# Editing a nanobody against HesB

The target was the Fe-S cluster assembly protein HesB from Nocardioides.

Target sequence: MLTLTENASTIVKQLTHVPEAPETAGLRISGAAEEGFAVTAAGQPEAGDSVVEQDGAVVYLDATAAQQLDAMVLDAGVDDTGAVQFGLTAQA

Starting nanobody, numbered sequentially along the chain: EVQLVESGGGLVQAGGSLRLSCVASGITVSESVIAWYRQPPGNERDWVATIYRNIELQADSVKGRFTVSRDNAKNTLYLQMNSLEPEDTATYYCWDNDNDIWGQGTLVTVSS

The two are predicted to dock like this:
């Protein structure tokens, strides 16, 4: 199952935990690594999504993403150019 | 003192376009989490879009029709609204996450 670093959880919450948002608001990761994963806002899961909830952050994964990210850690941060970067590393 | 001031609203025919502006002071828009919201007459305030650095998220109802951008030199956020429909009629607000500050809003009316 995908896990999040503290930094990733914080950024996911900043992007999705906004006024008037449903409690189920989160980020949705879809697609496959070979095409580049897509990140979108989601107020609720779509049919067949896997749900990852950690530290108040909610991430939805379509079936392909869930399979490919099963043993991964999602990290996020702001790089030297000021851009948010998402990163994936293997679980220990 | 943090302030957000929206402008650019008005009357537009369905299928038309408008660009809204949100001029910020007291924050740096290029480093802040800022969102656009809208409140249709007689309804609750709905999330429209969020921008944080290189990340832009949009509500499904406006996806592909609305684009968020910014001009860092003017410390201004923009909401480009295309293919407008009557259901897009609302008062549009910008909101700053870090300080929980709202602008006063700008009214957009889309007629058929």
């Amino acid at each position: 199952m995908l896990t999040l670093t503290e930094n990733a959880s914080t950024i996911v919450k900043q992007l999705t935990h906004v006024p008037e948002a449903p409690e189920t608001a989160g980020l949705r990761i879809s697609g496959a690594a070979e095409e580049g994963f897509a990140v979108t806002a989601a107020g609720q899961p779509e049919a067949g999504d896997s749900v990852v909830e950690q530290d108040g952050a909610v991430v939805y994964l379509d079936a392909t993403a869930a399979q490919q990210l099963d043993a991964m850690v999602l990290d996020a941060g702001v790089d030297d150019t000021g851009a948010v970067q998402f990163g994936l590393t293997a679980q220990a | 003192e943090v302030q957000l001031v929206e402008s650019g609203g008005g009357l537009v025919q369905a299928g038309g376009s408008l660009r809204l502006s949100c001029v910020a002071s007291g924050i740096t828009v290029s480093e802040s989490v800022i969102a656009w919201y809208r409140q249709p007459p007689g309804n609750e305030r709905d999330w429209v879009a969020t921008i944080y650095r290189n990340i832009e998220l949009q509500a499904d109802s406006v996806k592909g029709r609305f684009t968020v951008s910014r001009d860092n030199a003017k410390n201004t956020l923009y909401l480009q609204m295309n293919s407008l429909e009557p259901e897009d009629t609302a008062t549009y607000y910008c909101w700053d996450n870090d300080n929980d500050i709202w602008g006063q809003g700008t009214l957009v009316t889309v007629s058929s």

All structures and effects of edits were computational predictions, not measurements.

## 1. Y52H

With Y52H, predicted binding came out weaker than for the parent sequence. In the binder's CDR2 loop, Y52 had rested against the target's L15, in a helix, and V84, in a strand. The variant could not be placed reliably, so its contacts were unknown. Histidine is smaller and more polar than tyrosine and may have suited these hydrophobic neighbours less well. Y52 stayed.

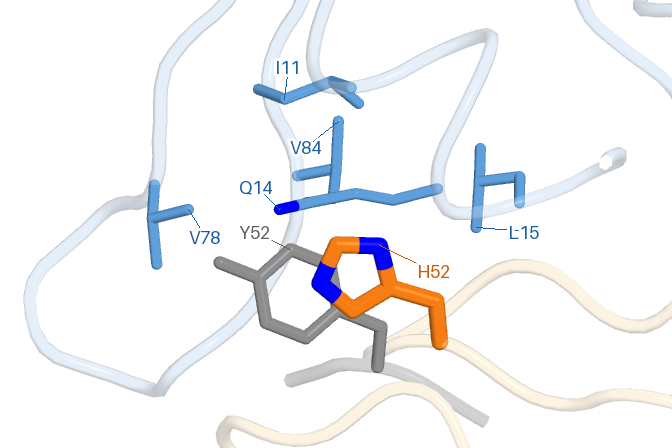
Y52H is shown with the old side chain in gray, the new one in orange, and target residues I11, Q14, L15, V78 and V84 in blue. Only one of the repeated predictions is pictured each time, with dashes for its possible hydrogen bonds; only those that persist from model to model count as bonds in the text.

## 2. I55L

In the case of I55L, predicted binding improved greatly. In CDR2, I55 had touched the target's L15 and V84. Leucine kept both contacts and also reached F86. It has the same size as isoleucine but branches farther from the backbone, which probably fitted this hydrophobic patch better.

The binder's Y52 also shifted from the target's L15 to Q14, forming a hydrogen bond, and the binder's E44 no longer sat near the like-charged target residue E20. This variant became the parent sequence.

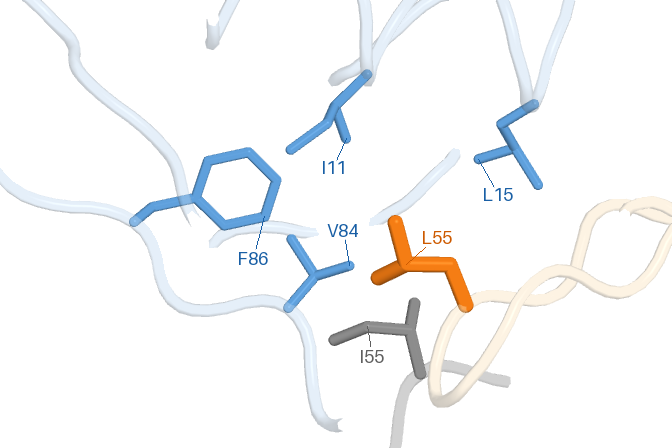
I55L is shown with target residues I11, L15, V84 and F86.

## 3. D100K

D100K seemed to help binding in the prediction. Neither side chain at this CDR3 position made a lasting contact with the target, so the charge reversal presumably acted indirectly. Nearby, the binder's N97 gained a hydrogen bond to the target's H17 backbone and a contact with V18. The binder's Y37 and W95 lost contact with the target's E20 and V18, respectively. The edit was carried forward.

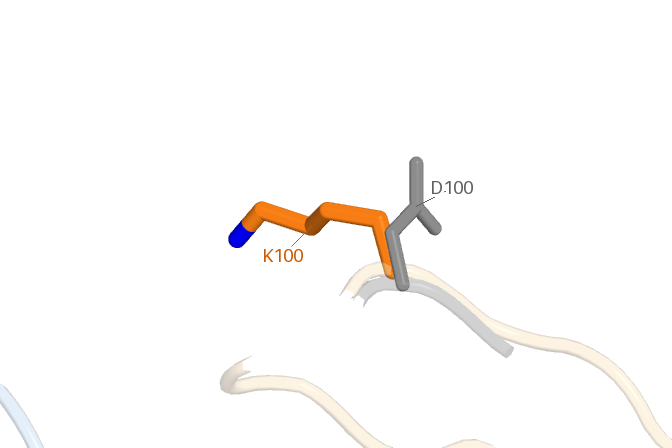
D100K is shown with no target residue close enough to draw.

## 4. V33T, E56T and L57F

Carrying V33T, E56T and L57F, the modelled complex appeared more stable than that of the parent sequence. In CDR1, V33 had simply leaned on the target's Q14, whereas threonine, similar in shape but bearing a hydroxyl, hydrogen-bonded to both its backbone and its side chain. In CDR2, position 56 only grazed the target's L15 and A41, before and after. L57 had touched the target's A41 and A42, and the broader phenylalanine added L15, T16, A25 and G43.

The binder's Y52 gained contact with the target's V84 and lost its hydrogen bond to Q14. The gain could not be assigned to any one edit, and all three entered the parent sequence.

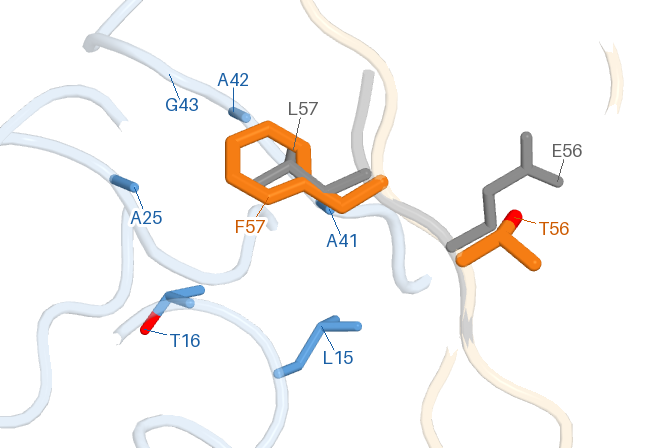
L57F and E56T are shown with target residues L15, T16, A25, A41, A42 and G43.

## 5. Y52W

Our calculations indicated that Y52W strongly disfavored complex formation. Y52 had nestled among the target's I11, Q14, L15 and V84. Tryptophan kept all but L15, and the binder's T50 also lost its contact with that residue. These changes were modest for so large a penalty, but the double ring may have been too bulky for the site. The edit was dropped.

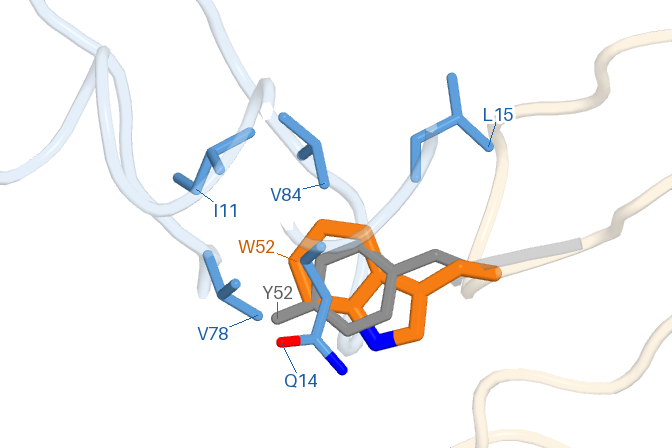
Y52W is shown with target residues I11, Q14, L15, V78 and V84.

## 6. R53T

Once R53T was introduced, the predicted interaction weakened. In CDR2, R53 had lain against the target's strand residues V78 and V84 and hydrogen-bonded to the backbone of G82. Threonine retained only the V84 contact, while the binder's Y52 lost its own contact there. Arginine offers a long nonpolar stem and a polar tip, and threonine was probably too short to replace them. R53 stayed.

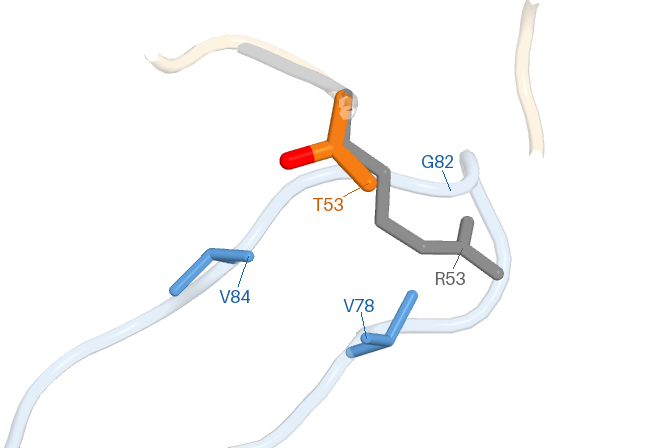
R53T is shown with target residues V78, G82 and V84.

## 7. Y52W, T56N and F57R

With Y52W, T56N and F57R, computed binding came out far weaker than for the parent sequence. No dependable placement emerged. Y52W had already been costly alone, and F57R put a charge where a ring had covered a largely nonpolar target surface. Whether F57R or T56N added to the loss was unresolved, and none of the edits was kept.

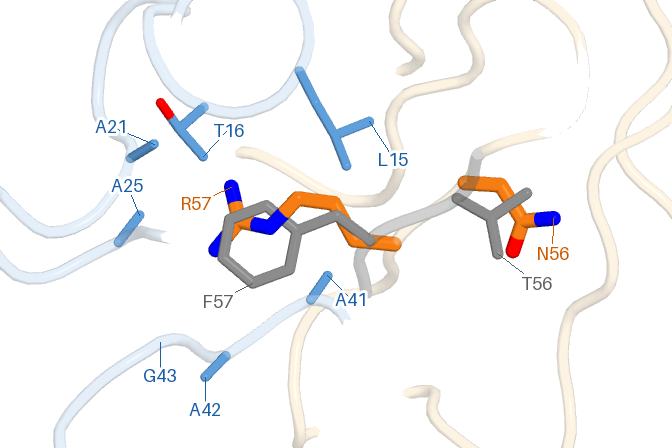
F57R and T56N are shown with target residues L15, T16, A21, A25, A41, A42 and G43.

## 8. R53G, N54V and T56V

As for R53G, N54V and T56V, predicted binding suffered greatly. In the parent sequence, R53 had hydrogen-bonded to the target's G82 backbone, while N54 touched the target's A83 and V84 and bonded to the V84 backbone. Glycine and valine lack polar side chains and may have undone this anchoring of CDR2, although the complex was too uncertain to show it or to separate the edits. The variant was set aside.

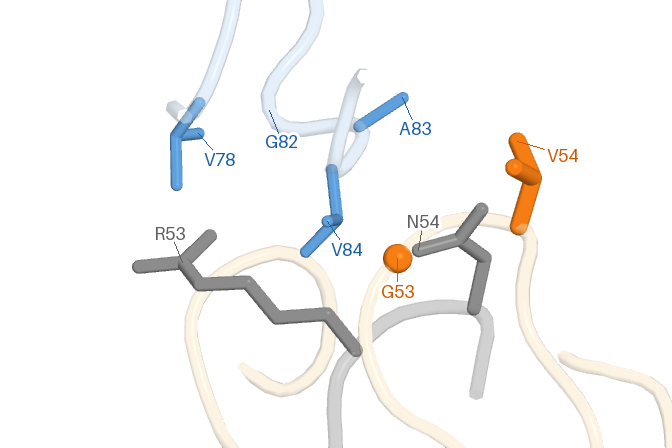
R53G and N54V are shown with target residues V78, G82, A83 and V84.

## 9. T33Q

T33Q seemed to hurt binding in the prediction. Glutamine preserved both of threonine's hydrogen bonds to the target's Q14 and added packing against Q14 and L15. The binder's F57 also reached the target's T40, and its N97 bonded to the target's Q14 backbone.

However, the binder's framework residue W47 lost the target's V18, E20 and A21, and its E44 came close to the like-charged E20. The longer side chain may have shifted the binder, gaining locally at a greater cost elsewhere. T33 stayed.

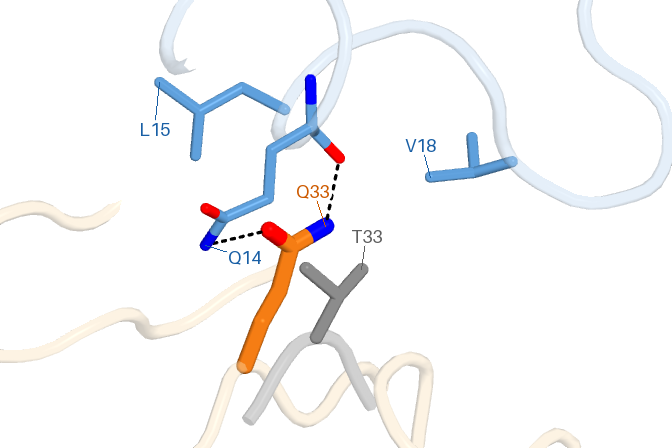
T33Q is shown with target residues Q14, L15 and V18.

## 10. Y52V, R53L and F57L

Carrying Y52V, R53L and F57L, the modelled complex appeared much less stable than that of the parent sequence. The edits replaced two rings that had touched the target's L15, along with the arginine that bonded to its G82. Hydrophobic character alone was apparently not enough, though there was no trustworthy structure in which to check the new contacts. The edits were discarded.

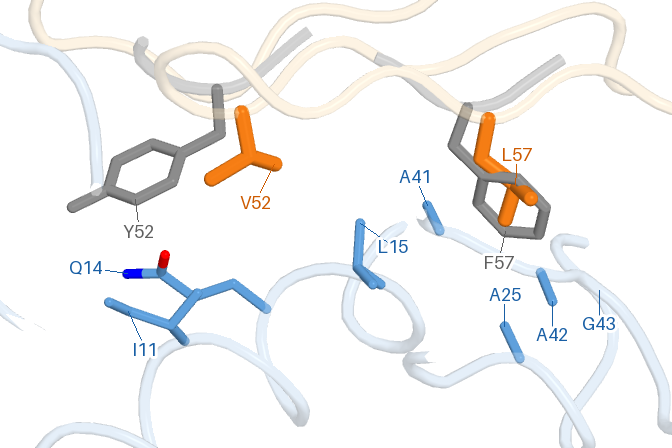
F57L and Y52V are shown with target residues I11, Q14, L15, A25, A41, A42 and G43.

## 11. I34M

Our calculations indicated that I34M was roughly neutral toward complex formation. Neither isoleucine nor methionine at this CDR1 position touched the target consistently, which probably explained why the hydrophobic swap mattered little. The parent sequence kept I34.

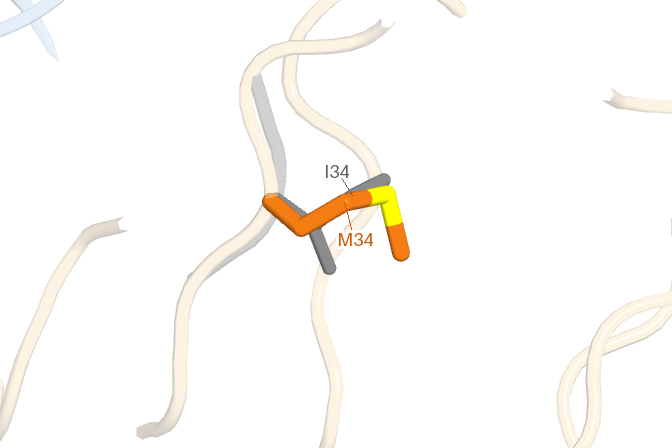
I34M is shown with no target residue near enough to appear.

## 12. Y52F

Once Y52F was introduced, the predicted interaction persisted essentially unaltered. Phenylalanine kept tyrosine's contacts with the target's I11, Q14 and V84, though not L15. Both the hydroxyl and that one contact therefore seemed dispensable. Set beside histidine and tryptophan, this suggested that the site preferred a single six-membered ring. With no clear gain, Y52 was retained.

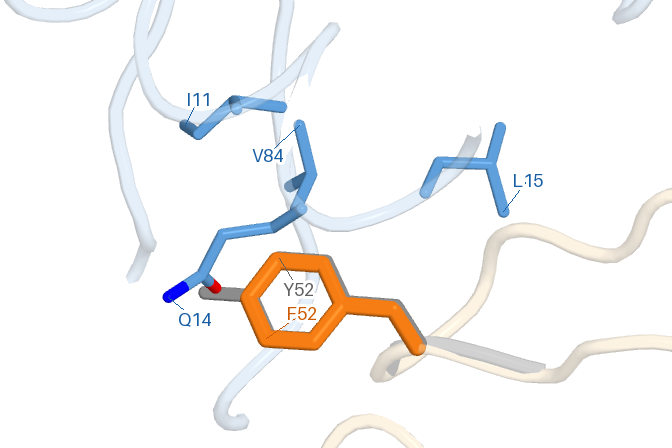
Y52F is shown with target residues I11, Q14, L15 and V84.

## 13. N54D, L55R and N97L

With N54D, L55R and N97L, predicted binding came out far weaker than for the parent sequence. Both asparagines had hydrogen-bonded to the target's backbone, and L55 had sat against its L15, V84 and F86. Burying arginine in that hydrophobic patch would be expected to be costly, but the variant had no reliable placement and no single edit could be blamed. None was kept.

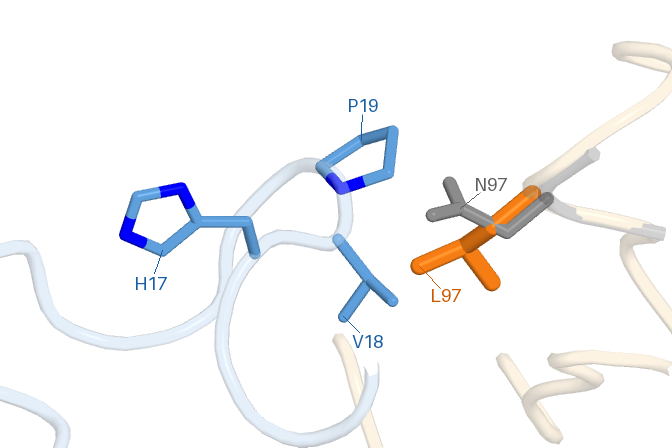
N97L is shown with target residues H17, V18 and P19, with the variant laid onto the parent sequence's pose.

## 14. R53H, L55F and F57N

In the case of R53H, L55F and F57N, computed binding suffered severely. Histidine shortened the side chain that had reached the target's G82, phenylalanine added bulk where leucine had met the target's F86, and asparagine replaced a broadly contacting ring with a small polar group. Any of these could have contributed, and the new contacts could not be determined. The parent sequence stood.

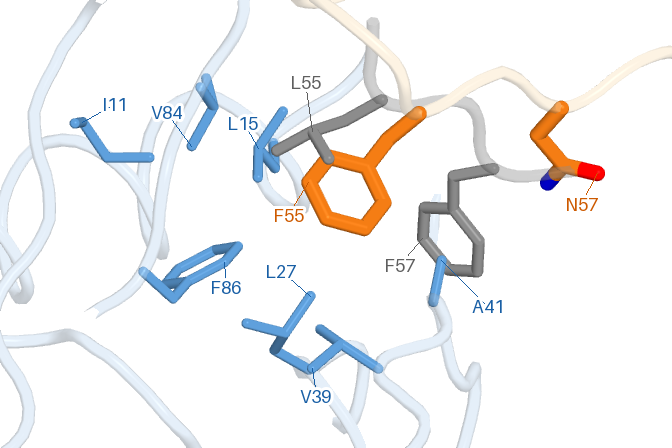
F57N and L55F are shown with target residues I11, L15, L27, V39, A41, V84 and F86.

## 15. N97L

On its own, N97L seemed to hurt predicted binding badly. In CDR3, N97 had hydrogen-bonded to the backbone of the target's loop residue H17 and rested on V18. Leucine merely brushed the target's Q14, H17 and V18, and a regained contact between the binder's W95 and the target's V18 did not compensate. Leucine is close to asparagine in size but has no amide, so the lost hydrogen bond was the likely cause. N97 stayed.

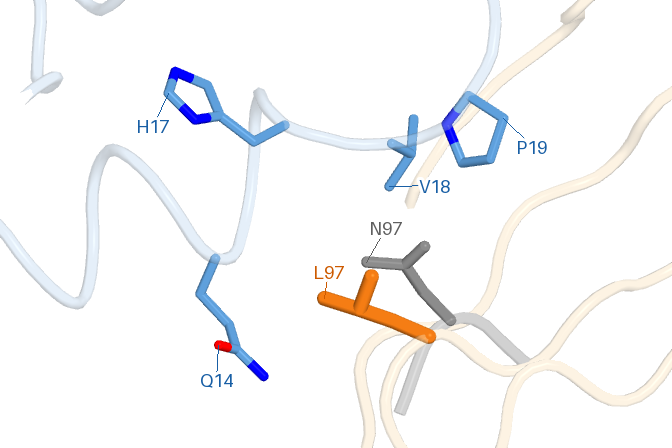
N97L is shown with target residues Q14, H17, V18 and P19.

## 16. T50S, Y52W and F57Y

Carrying T50S, Y52W and F57Y, the predicted complex appeared far less stable than that of the parent sequence. All three original CDR2 residues had touched the target's L15, and the variant's arrangement was uncertain. Y52W alone could have accounted for the loss, so little could be learned about removing a methyl at position 50 or adding a hydroxyl at 57. The edits were dropped.

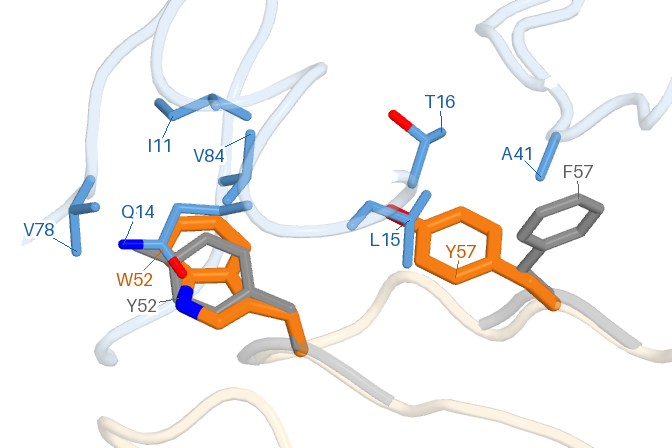
F57Y and Y52W are shown with target residues I11, Q14, L15, T16, A41, V78 and V84, with the variant laid onto the parent sequence's pose.

## 17. T33H, T56L and W95Y

Our calculations indicated that T33H, T56L and W95Y together strongly disfavored complex formation. T33 had hydrogen-bonded to the target's Q14, T56 had hardly made contact, and W95 in CDR3 had lain against the target's P19. A bulkier residue at 33 or a smaller ring at 95 may have disturbed the fit, but no firm structure showed this. The variant was not carried forward.

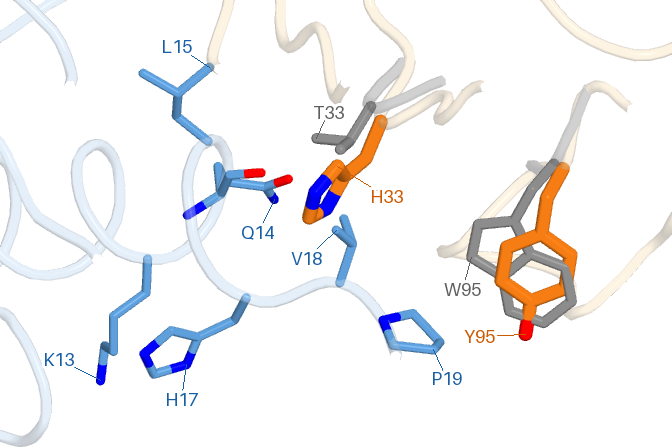
T33H and W95Y are shown with target residues K13, Q14, L15, H17, V18 and P19, with the variant laid onto the parent sequence's pose.

## The final design and what the target wants

The best design was variant 4, which carried V33T, I55L, E56T, L57F and D100K and was predicted to bind far better than the starting nanobody.

Final sequence: EVQLVESGGGLVQAGGSLRLSCVASGITVSESTIAWYRQPPGNERDWVATIYRNLTFQADSVKGRFTVSRDNAKNTLYLQMNSLEPEDTATYYCWDNDNKIWGQGTLVTVSS

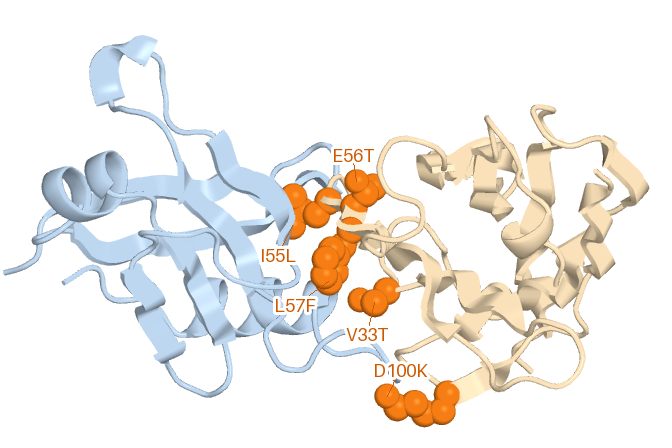
The whole final complex is shown with the target in pale blue, the binder in pale orange, and side chains that differ from the start as orange spheres.

The predictions favored a CDR2 that closely fitted the hydrophobic surface around the target's L15 and V84. That meant tyrosine or phenylalanine at binder position 52, leucine at 55, and phenylalanine at 57, although the last was introduced only alongside other edits. Around this core they favored hydrogen bonds to the target's backbone, from binder residues T33, R53, N54 and N97 to Q14, G82, V84 and H17, respectively. The binder's aromatic Y37, W47 and W95 held the target loop from V18 to P22, and lysine was preferred to aspartate at binder position 100 without steady contact.

The predictions disfavored histidine or tryptophan at binder position 52, the shorter threonine at 53, the longer glutamine at 33, and nonpolar leucine at 97. Every variant that replaced several of the final design's contact residues at once also fared much worse.